Our target is the enterocin A immunity protein from Bacillales, a member of a family that protects bacteria against antimicrobial peptides.

Target sequence: MSAKNKLKIDEQKVLNDIYDLVLDPNTLEQERNVLLSCKNSIEKGGNLFFCIRQLQKDLRPFAIKLELSTKVSKYYVEISNYKTFDRRFSIGFFW

The binder is a nanobody, numbered sequentially along its chain rather than by an antibody scheme.

Starting sequence: QVQLQESGGGLVQPGGSLRLSCAASGTIFALLGMGWYRQAPGKERELVASIIGRGLISYAESVEGRFTISRDNVKNTLYLQMNSLKPEDTAMYYCRDGVTDSWGQGTQVTVSS

Computed backbone of the complex, before any changes:
């Protein structure tokens, strides 16, 4: 499978995940705003990895205050999972 | 549903230490966010420390360097190690599961000379 096909599949999965979170009735309005901003950036051709990092950054203030809804909290933990990113990229790239 | 029970509070002299425990039963504990809150008389409840996911930890400025949050996922227990206690730390301390918005009944910490 070519690199372009893999990237496109990953992008579509992220868009589907965000769409499902936005439609969830338990998602909070401030969460919905941040999720939609991320979705819009990806749809306008933004780099998928940077868009996900921005989503993490935007959700972090709510996360550390334990103010995220259940499904968004699970998603935040998943995208912040240390094993999802190479240690080289996780340490140097997030700063 | 998550049921939370705090323990370990008590009376201690300034500069002393206490270790609070919060036993959790029910829902899976390991991947979600939990925290310690405190409420002094006449004050609003405030977040003291939180732990999220695999170990994203945050502290209130007033306790950073003195308090340590940790958890034992085998025992489903959240801890707060409180060192160098000050009279200003006197409060009822509560454990919370942020996902289910479940609270314990609290444990009193009193720091008095």
């Amino acid at each position: 499978m070519s690199a372009k096909n893999k990237l496109k599949i990953d992008e579509q999965k992220v868009l589907n995940d965000i769409y499902d979170l936005v439609l969830d009735p338990n998602t909070l309005e401030q969460e919905r705003n941040v999720l939609l901003s991320c979705k819009n950036s990806i749809e306008k051709g933004g780099n998928l990895f940077f868009c996900i990092r921005q989503l993490q950054k935007d959700l972090r203030p709510f996360a550390i205050k334990l103010e995220l809804s259940t499904k968004v909290s699970k998603y935040y933990v998943e995208i912040s999972n240390y094993k999802t990113f190479d240690r080289r990229f996780s340490i140097g790239f997030f700063w | 549903q998550v049921q939370l029970q705090e323990s370990g509070g008590g009376l201690v002299q300034p500069g002393g230490s206490l270790r609070l425990s919060c036993a959790a039963s029910g829902t899976i504990f390991a991947l979600l966010g939990m925290g310690w809150y405190r409420q002094a008389p006449g004050k609003e409840r405030e977040l003291v420390a939180s732990i999220i996911g695999r170990g994203l930890i945050s502290y209130a400025e007033s306790v950073e360097g003195r308090f340590t949050i940790s958890r034992d996922n085998v025992k489903n227990t959240l801890y707060l190690q409180m060192n160098s206690l000050k009279p200003e730390d006197t409060a009822m301390y509560y454990c919370r599961d942020g996902v289910t918005d479940s609270w314990g009944q609290g444990t009193q910490v009193t720091v008095s000379s």

The site is mostly helical, running from target Arg60 to Asn81, with Leu66 and Leu68 in a loop. At the start, the binder's Tyr37, Ser50 and Ile52 gather around Leu66, while Ser50 and Arg96 form hydrogen bonds to the target backbone at Ile64 and Leu66, respectively. Every structure here is a prediction, and every effect on binding is computed from those structures rather than measured. Each step makes substitutions in the binder and is compared with the current lead, the best design so far.

## Step 1: Position 33

Gly33Trp, in CDR1, is predicted to be deleterious. The glycine only grazes target Leu66, and with tryptophan the complex has no reliable predicted arrangement. A large, rigid ring may be hard to fit here. We keep the starting design.

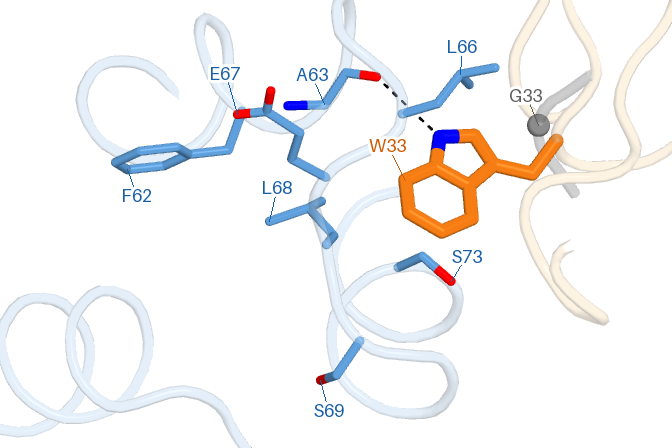
Gly33Trp near target Leu66 and Ser73, with the old side chain in gray, the new one in orange and target residues in blue. These views use one predicted model apiece and draw its polar contacts as dashes; the description keeps to bonds found in a majority of the models.

## Step 2: Positions 57 and 98

Ile57Thr in CDR2 and Gly98Met in CDR3 together come out behind in the prediction. Neither original residue has a consistent target contact, and the variant cannot be placed with confidence. We cannot tell which substitution is responsible, and we keep neither.

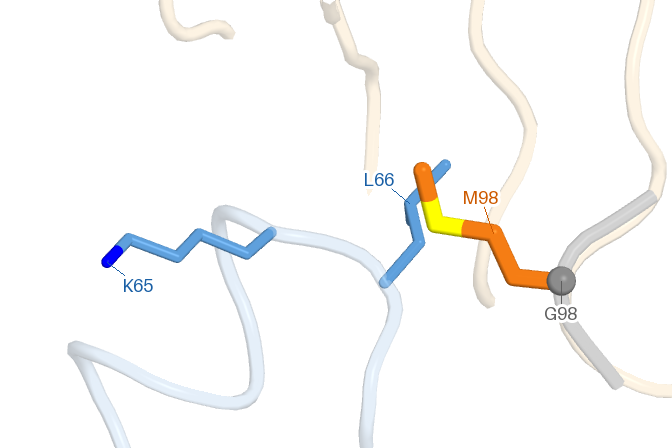
Gly98Met near target Lys65 and Leu66, with the variant laid onto the earlier design's pose.

## Step 3: Position 56

Leu56Asp, in CDR2, is predicted to be beneficial. The leucine rests against target Arg60 and Ile64, whereas aspartate forms a salt bridge with Arg60 and a hydrogen bond to Tyr76. A carboxylate complements arginine's positive charge and can accept a bond from tyrosine's hydroxyl, which plausibly helps in this setting. This becomes the current lead.

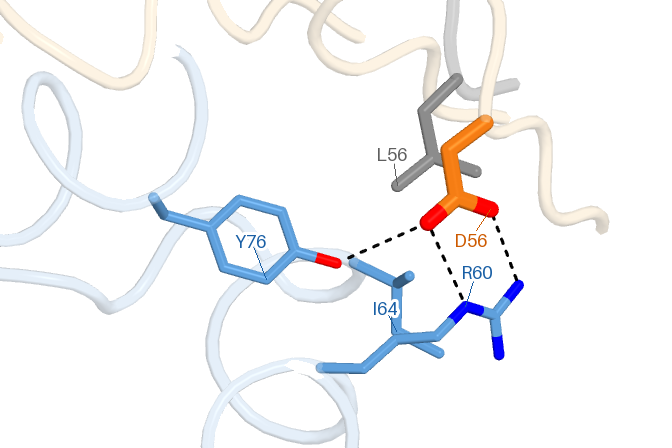
Leu56Asp with target Arg60, Ile64 and Tyr76.

## Step 4: Position 35

With Gly35Asn, in CDR1, the design comes out far behind in the prediction. Gly35 lies just within reach of target Leu66, and asparagine leaves the binding arrangement uncertain. A polar amide may be both too large and poorly matched beside that leucine. Glycine stays.

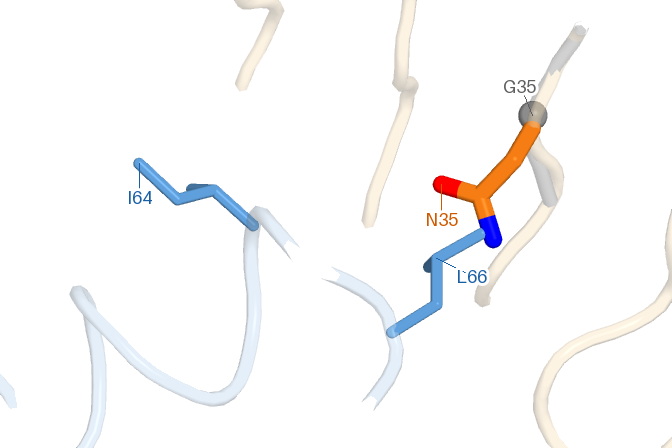
Gly35Asn near target Ile64 and Leu66, with the variant laid onto the earlier design's pose.

## Step 5: Position 33

Gly33Asp is predicted to be strongly deleterious. In place of glycine's faint contact with target Leu66, we get no dependable model of the complex. The likely difficulty is burying a charge beside a hydrocarbon side chain, which cannot replace the water the carboxylate loses. The current lead stands.

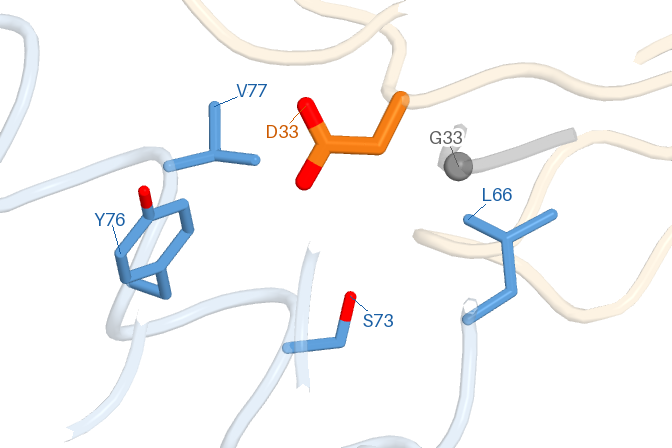
Gly33Asp with target Leu66, Ser73, Tyr76 and Val77.

## Step 6: Position 32

Leu32Asn, in CDR1, comes out ahead in the prediction. Neither residue makes a lasting contact with the target. Elsewhere, binder Leu31 gains contact with target Val77, while binder Ile52 loses contact with Ala63. The loop may settle differently, but the contacts do not clearly explain the gain. We carry Asn32 forward.

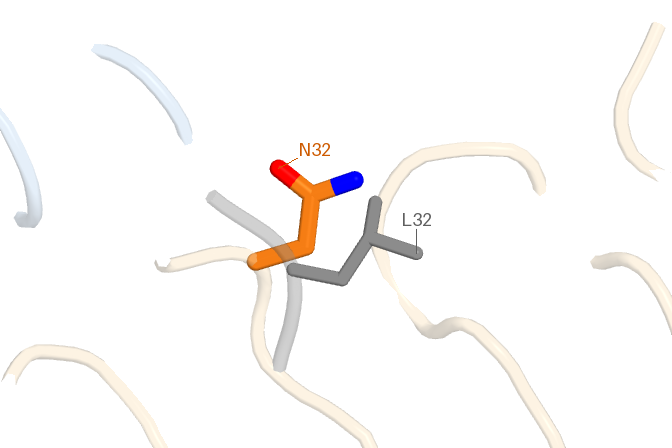
Leu32Asn, with no target residue close enough to be drawn.

## Step 7: Position 33

Gly33Met is predicted to be beneficial. Where glycine merely brushes target Leu66, methionine nestles against Leu66, Ser73, Tyr76 and Val77. Its flexible, uncharged chain seems to fill a largely hydrophobic space that suits neither tryptophan's rigid bulk nor aspartate's charge.

The neighbours adjust too. Binder Asn32 takes over from Leu31 against Val77, Ile52 gains contacts with target Ala63 and Ile64, and Asp56 loses its hydrogen bond to Tyr76. Met33 joins the current lead.

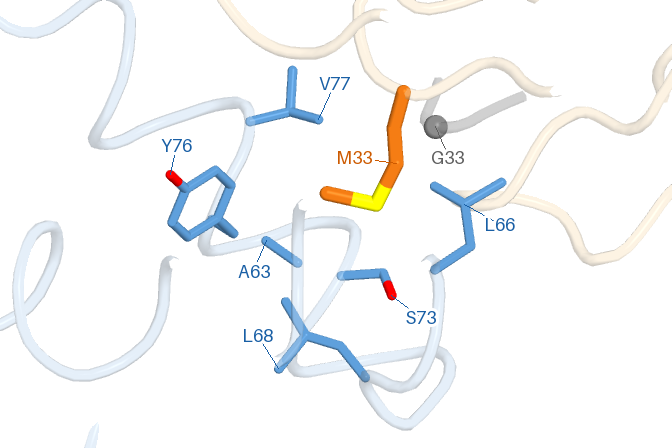
Gly33Met among target Ala63, Leu66, Ser73, Tyr76 and Val77.

## Step 8: Position 56

Asp56Leu, which restores the original residue, is predicted to be neutral. Leucine keeps the contacts with target Arg60 and Ile64 but gives up the salt bridge, and binder Ile52 loses contact with Tyr76. Aspartate's earlier advantage therefore seems to depend on context, perhaps on the hydrogen bond to Tyr76 that it no longer makes. We retain Asp56.

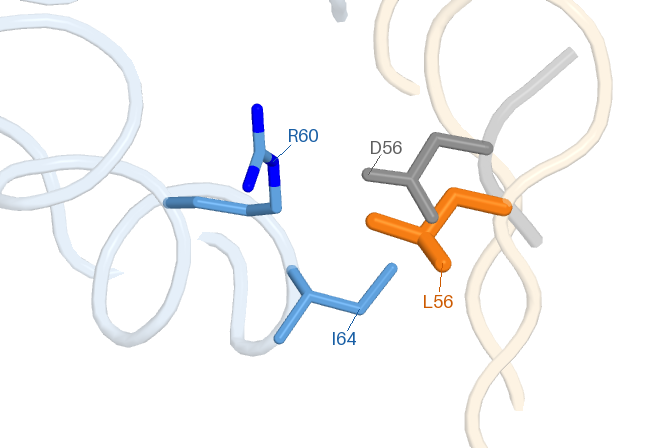
Asp56Leu beside target Arg60 and Ile64.

## Step 9: Position 56

Asp56Glu comes out level in the prediction. Both acids lie against target Arg60 and Ile64, and both form the salt bridge with Arg60. The flexible arginine can presumably accommodate the extra methylene group, so the current lead is unchanged.

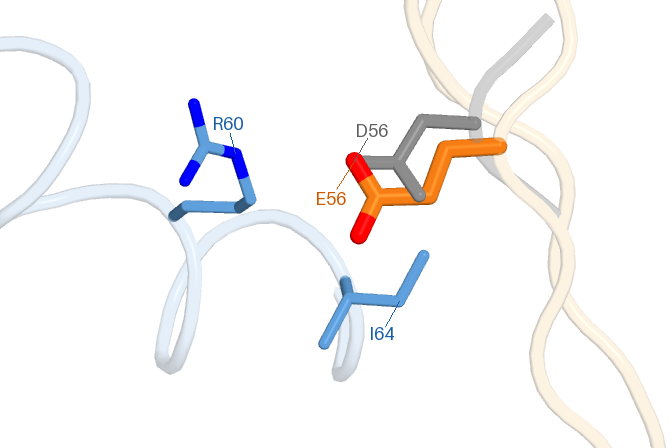
Asp56Glu next to target Arg60 and Ile64.

## Step 10: Position 50

The prediction puts Ser50Phe, in CDR2, far behind. Serine forms a hydrogen bond to the backbone of target Ile64, while the phenylalanine variant has no trustworthy placement. Phenylalanine cannot make that side-chain bond, and its ring probably crowds a spot where the two proteins approach closely. Serine stays.

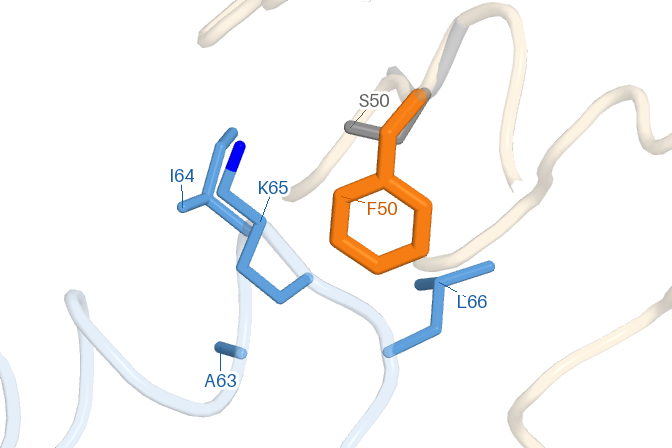
Ser50Phe near target Ala63, Ile64, Lys65 and Leu66, with the variant laid onto the earlier design's pose.

## Step 11: Position 52

Ile52Tyr, also in CDR2, is predicted to be strongly deleterious. Isoleucine sits against target Ala63, Ile64 and Tyr76, and with tyrosine no convincing complex emerges. A long aromatic side chain probably exceeds the room among these residues. We discard it.

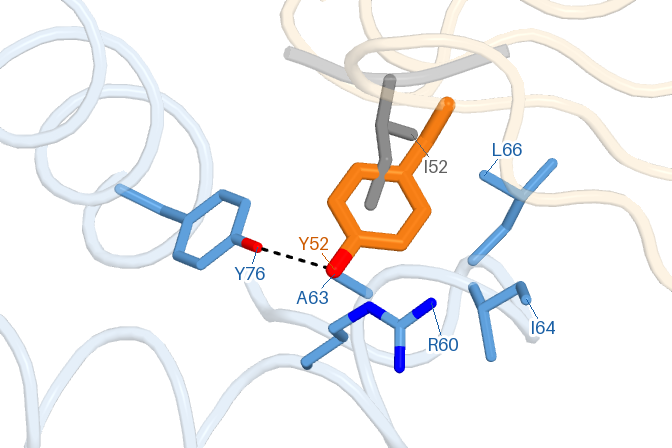
Ile52Tyr with target Arg60, Ala63, Ile64, Leu66 and Tyr76.

## Step 12: Position 53

For Gly53Lys, in CDR2, the predicted effect is neutral. Glycine hardly reaches target Ser80, whereas lysine lies along it and forms a hydrogen bond to Asn81. That bond may only repay the cost of restraining a flexible side chain and displacing water. The current lead keeps its glycine.

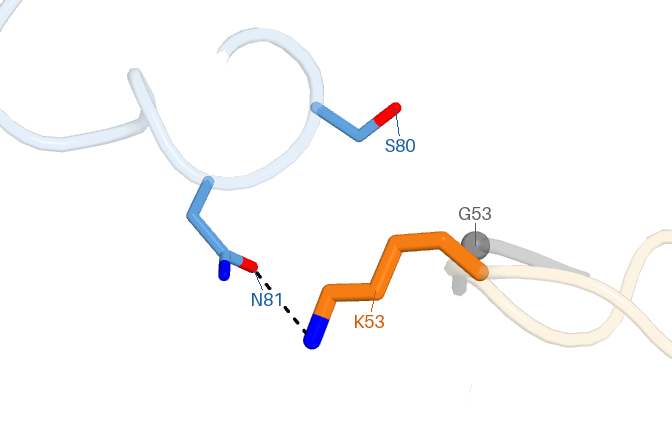
Gly53Lys with target Ser80 and Asn81.

## Step 13: Position 50

Ser50Thr comes out behind in the prediction. Threonine preserves the hydrogen bond to the backbone of target Ile64 and adds contact with Leu66, as does binder Arg96. The contacts alone do not explain the loss. Taken with phenylalanine, it suggests a space so tight that even an added methyl group is unwelcome. We keep Ser50.

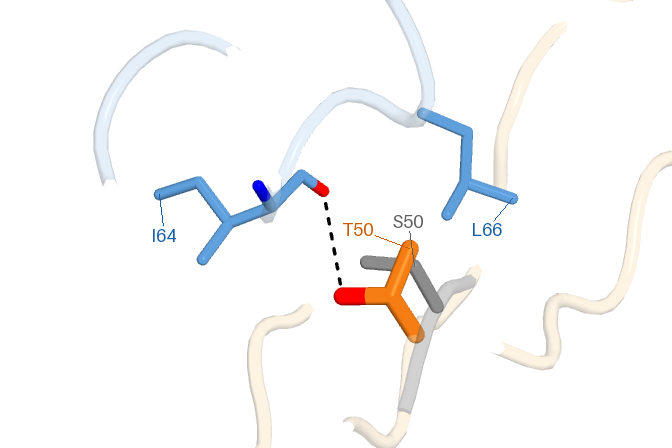
Ser50Thr beside target Ile64 and Leu66.

## Step 14: Positions 29 and 56

Phe29Ile in CDR1, paired with Asp56Phe, is predicted to be neutral. Phe29 leans on target Lys74, a contact isoleucine does not maintain. At position 56, phenylalanine trades the salt bridge and the contacts with Arg60 and Ile64 for contact with target Trp95. Both substitutions could be harmless, or their effects could cancel. Neither is carried forward.

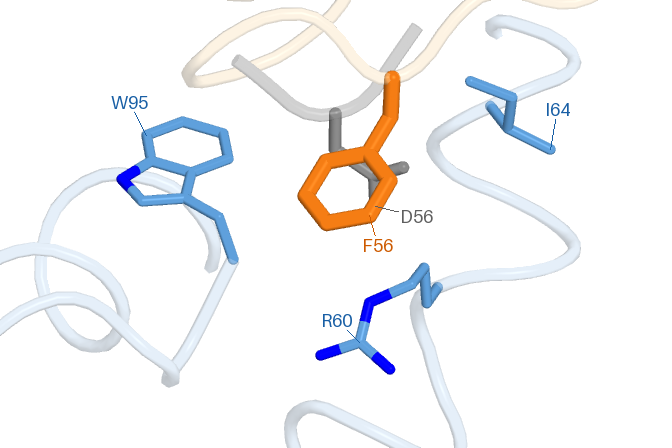
Asp56Phe with target Arg60, Ile64 and Trp95.

## Step 15: Position 98

Gly98Phe is predicted to be deleterious. Glycine only skims target Ser73. Phenylalanine meets Val77 and Ser80, and its backbone forms a hydrogen bond to Tyr76, but the binder now sits differently on the target. The ring may not fit the previous arrangement, so these contacts belong to another, less favorable one. The current lead stands.

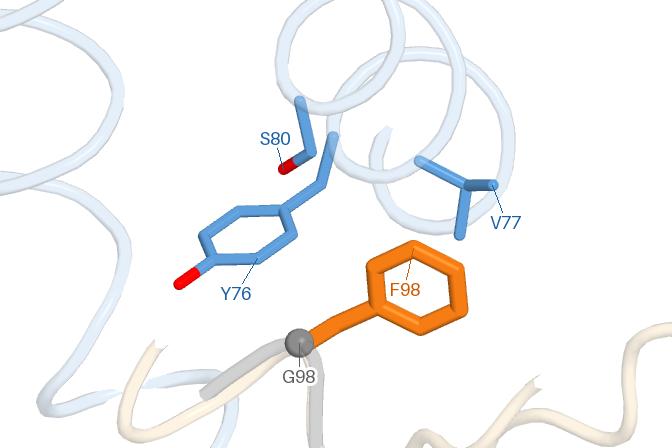
Gly98Phe with target Tyr76, Val77 and Ser80, with the old binder laid onto the new pose.

## Step 16: Position 54

Arg54Lys, in CDR2, neither gains nor loses ground in the prediction. Arginine lies against target Lys83, bringing like charges together, while lysine makes only glancing contact with Ser80 and Asn81. Any relief from repulsion may be offset by the lost packing. We keep Arg54.

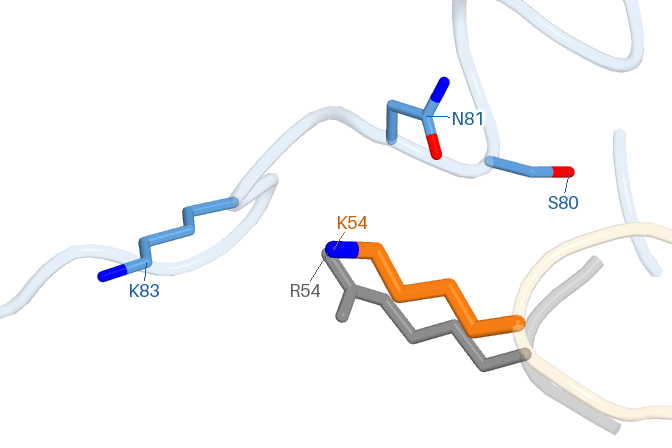
Arg54Lys near target Ser80, Asn81 and Lys83.

## Step 17: Position 52

Ile52Val comes out ahead in the prediction. Isoleucine contacts target Ala63, Ile64 and Tyr76, and valine retains only Ile64. Given the result with tyrosine, a reasonable inference is that this position is crowded, and a shorter hydrophobic side chain lets its surroundings settle more comfortably. Val52 enters the current lead.

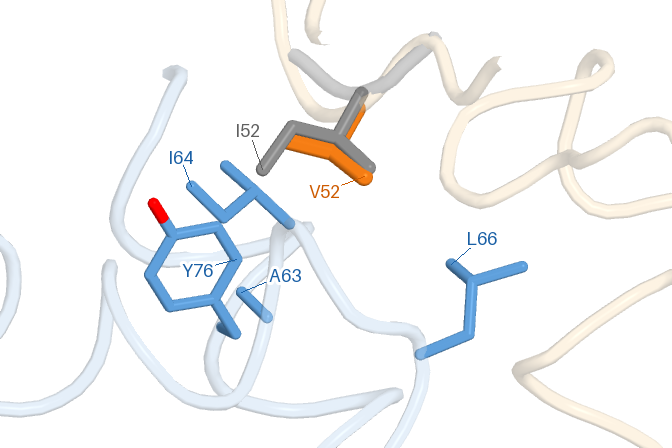
Ile52Val among target Ala63, Ile64, Leu66 and Tyr76.

## Step 18: Positions 53 and 98

Together, Gly53Ala and Gly98Ala are predicted to be beneficial. The glycines have only marginal contact with target Ser80 and Ser73, respectively. Now Ala53 rests on Tyr76 and Ala98 on Leu66, and binder Met33 also reaches Ala63. Methyl groups can fill small gaps and restrain flexible loops without much bulk. That may explain the gain, though we cannot credit either substitution alone. Both are carried forward.

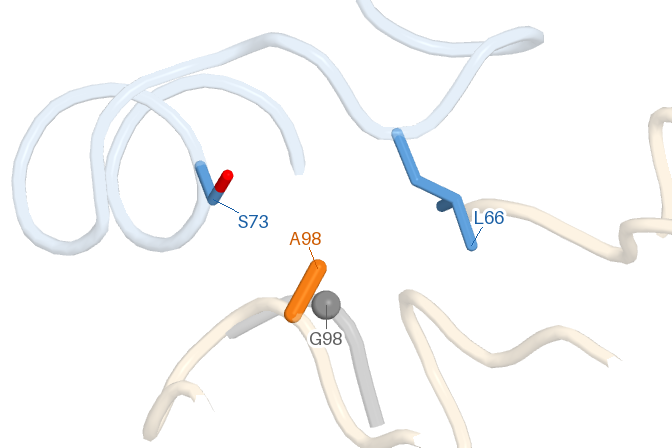
Gly98Ala with target Leu66 and Ser73.

## Step 19: Position 101

Asp101Tyr, in CDR3, comes out behind in the prediction. Aspartate and tyrosine both make only slight contact with target Thr70, so the ring gains nothing evident, and the contacts leave the decline unexplained. Asp101 stays.

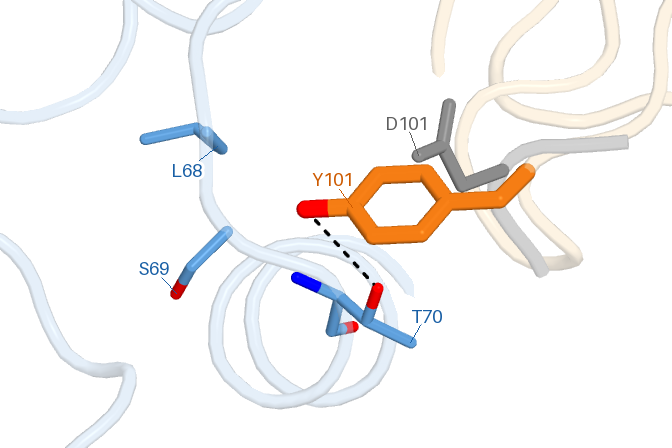
Asp101Tyr near target Leu68, Ser69 and Thr70.

## The resulting design

The best design overall is the one from step 18, carrying Leu32Asn, Gly33Met, Ile52Val, Gly53Ala, Leu56Asp and Gly98Ala. It comes out far ahead of the starting nanobody in the prediction, and its interface is modelled with confidence.

Final sequence: QVQLQESGGGLVQPGGSLRLSCAASGTIFALNMMGWYRQAPGKERELVASIVARGDISYAESVEGRFTISRDNVKNTLYLQMNSLKPEDTAMYYCRDAVTDSWGQGTQVTVSS

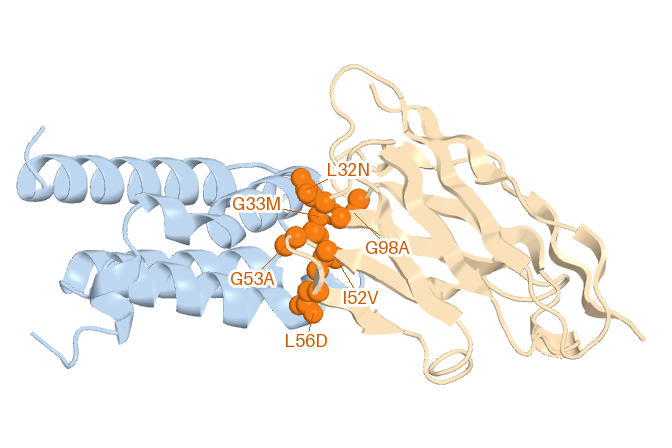
The whole final complex, with the target in pale blue, the binder in pale orange and side chains that differ from the start as orange spheres.

## What this target wants

The predictions favor a close, largely hydrophobic fit anchored by hydrogen bonds to the target backbone. Binder Ser50 and Arg96 supply those bonds at Ile64 and Leu66, and serine is preferred even over threonine. Tyr37, Ser50 and Ala98 surround target Leu66, while Leu47 meets Lys65, Ser58 meets Ile64, and Val99 lies against Ser73 and Lys74.

At binder position 33, they favor a flexible, nonpolar methionine reaching target Ala63, Ser73, Tyr76 and Val77, with Asn32 alongside at Val77. Nearby, small side chains do best: valine at 52 against Ile64, glycine at 35, and alanines at 53 and 98, which are supported as a pair. An acid at 56 complements target Arg60, although leucine does about as well once Asn32 and Met33 are present.

The predictions argue against aromatic rings at binder positions 33, 50, 52, 98 and 101, and against aspartate at 33 or asparagine at 35. Extra contacts alone are a poor guide here, and the modelled interface appears to reward side chains that fill the available space without crowding it.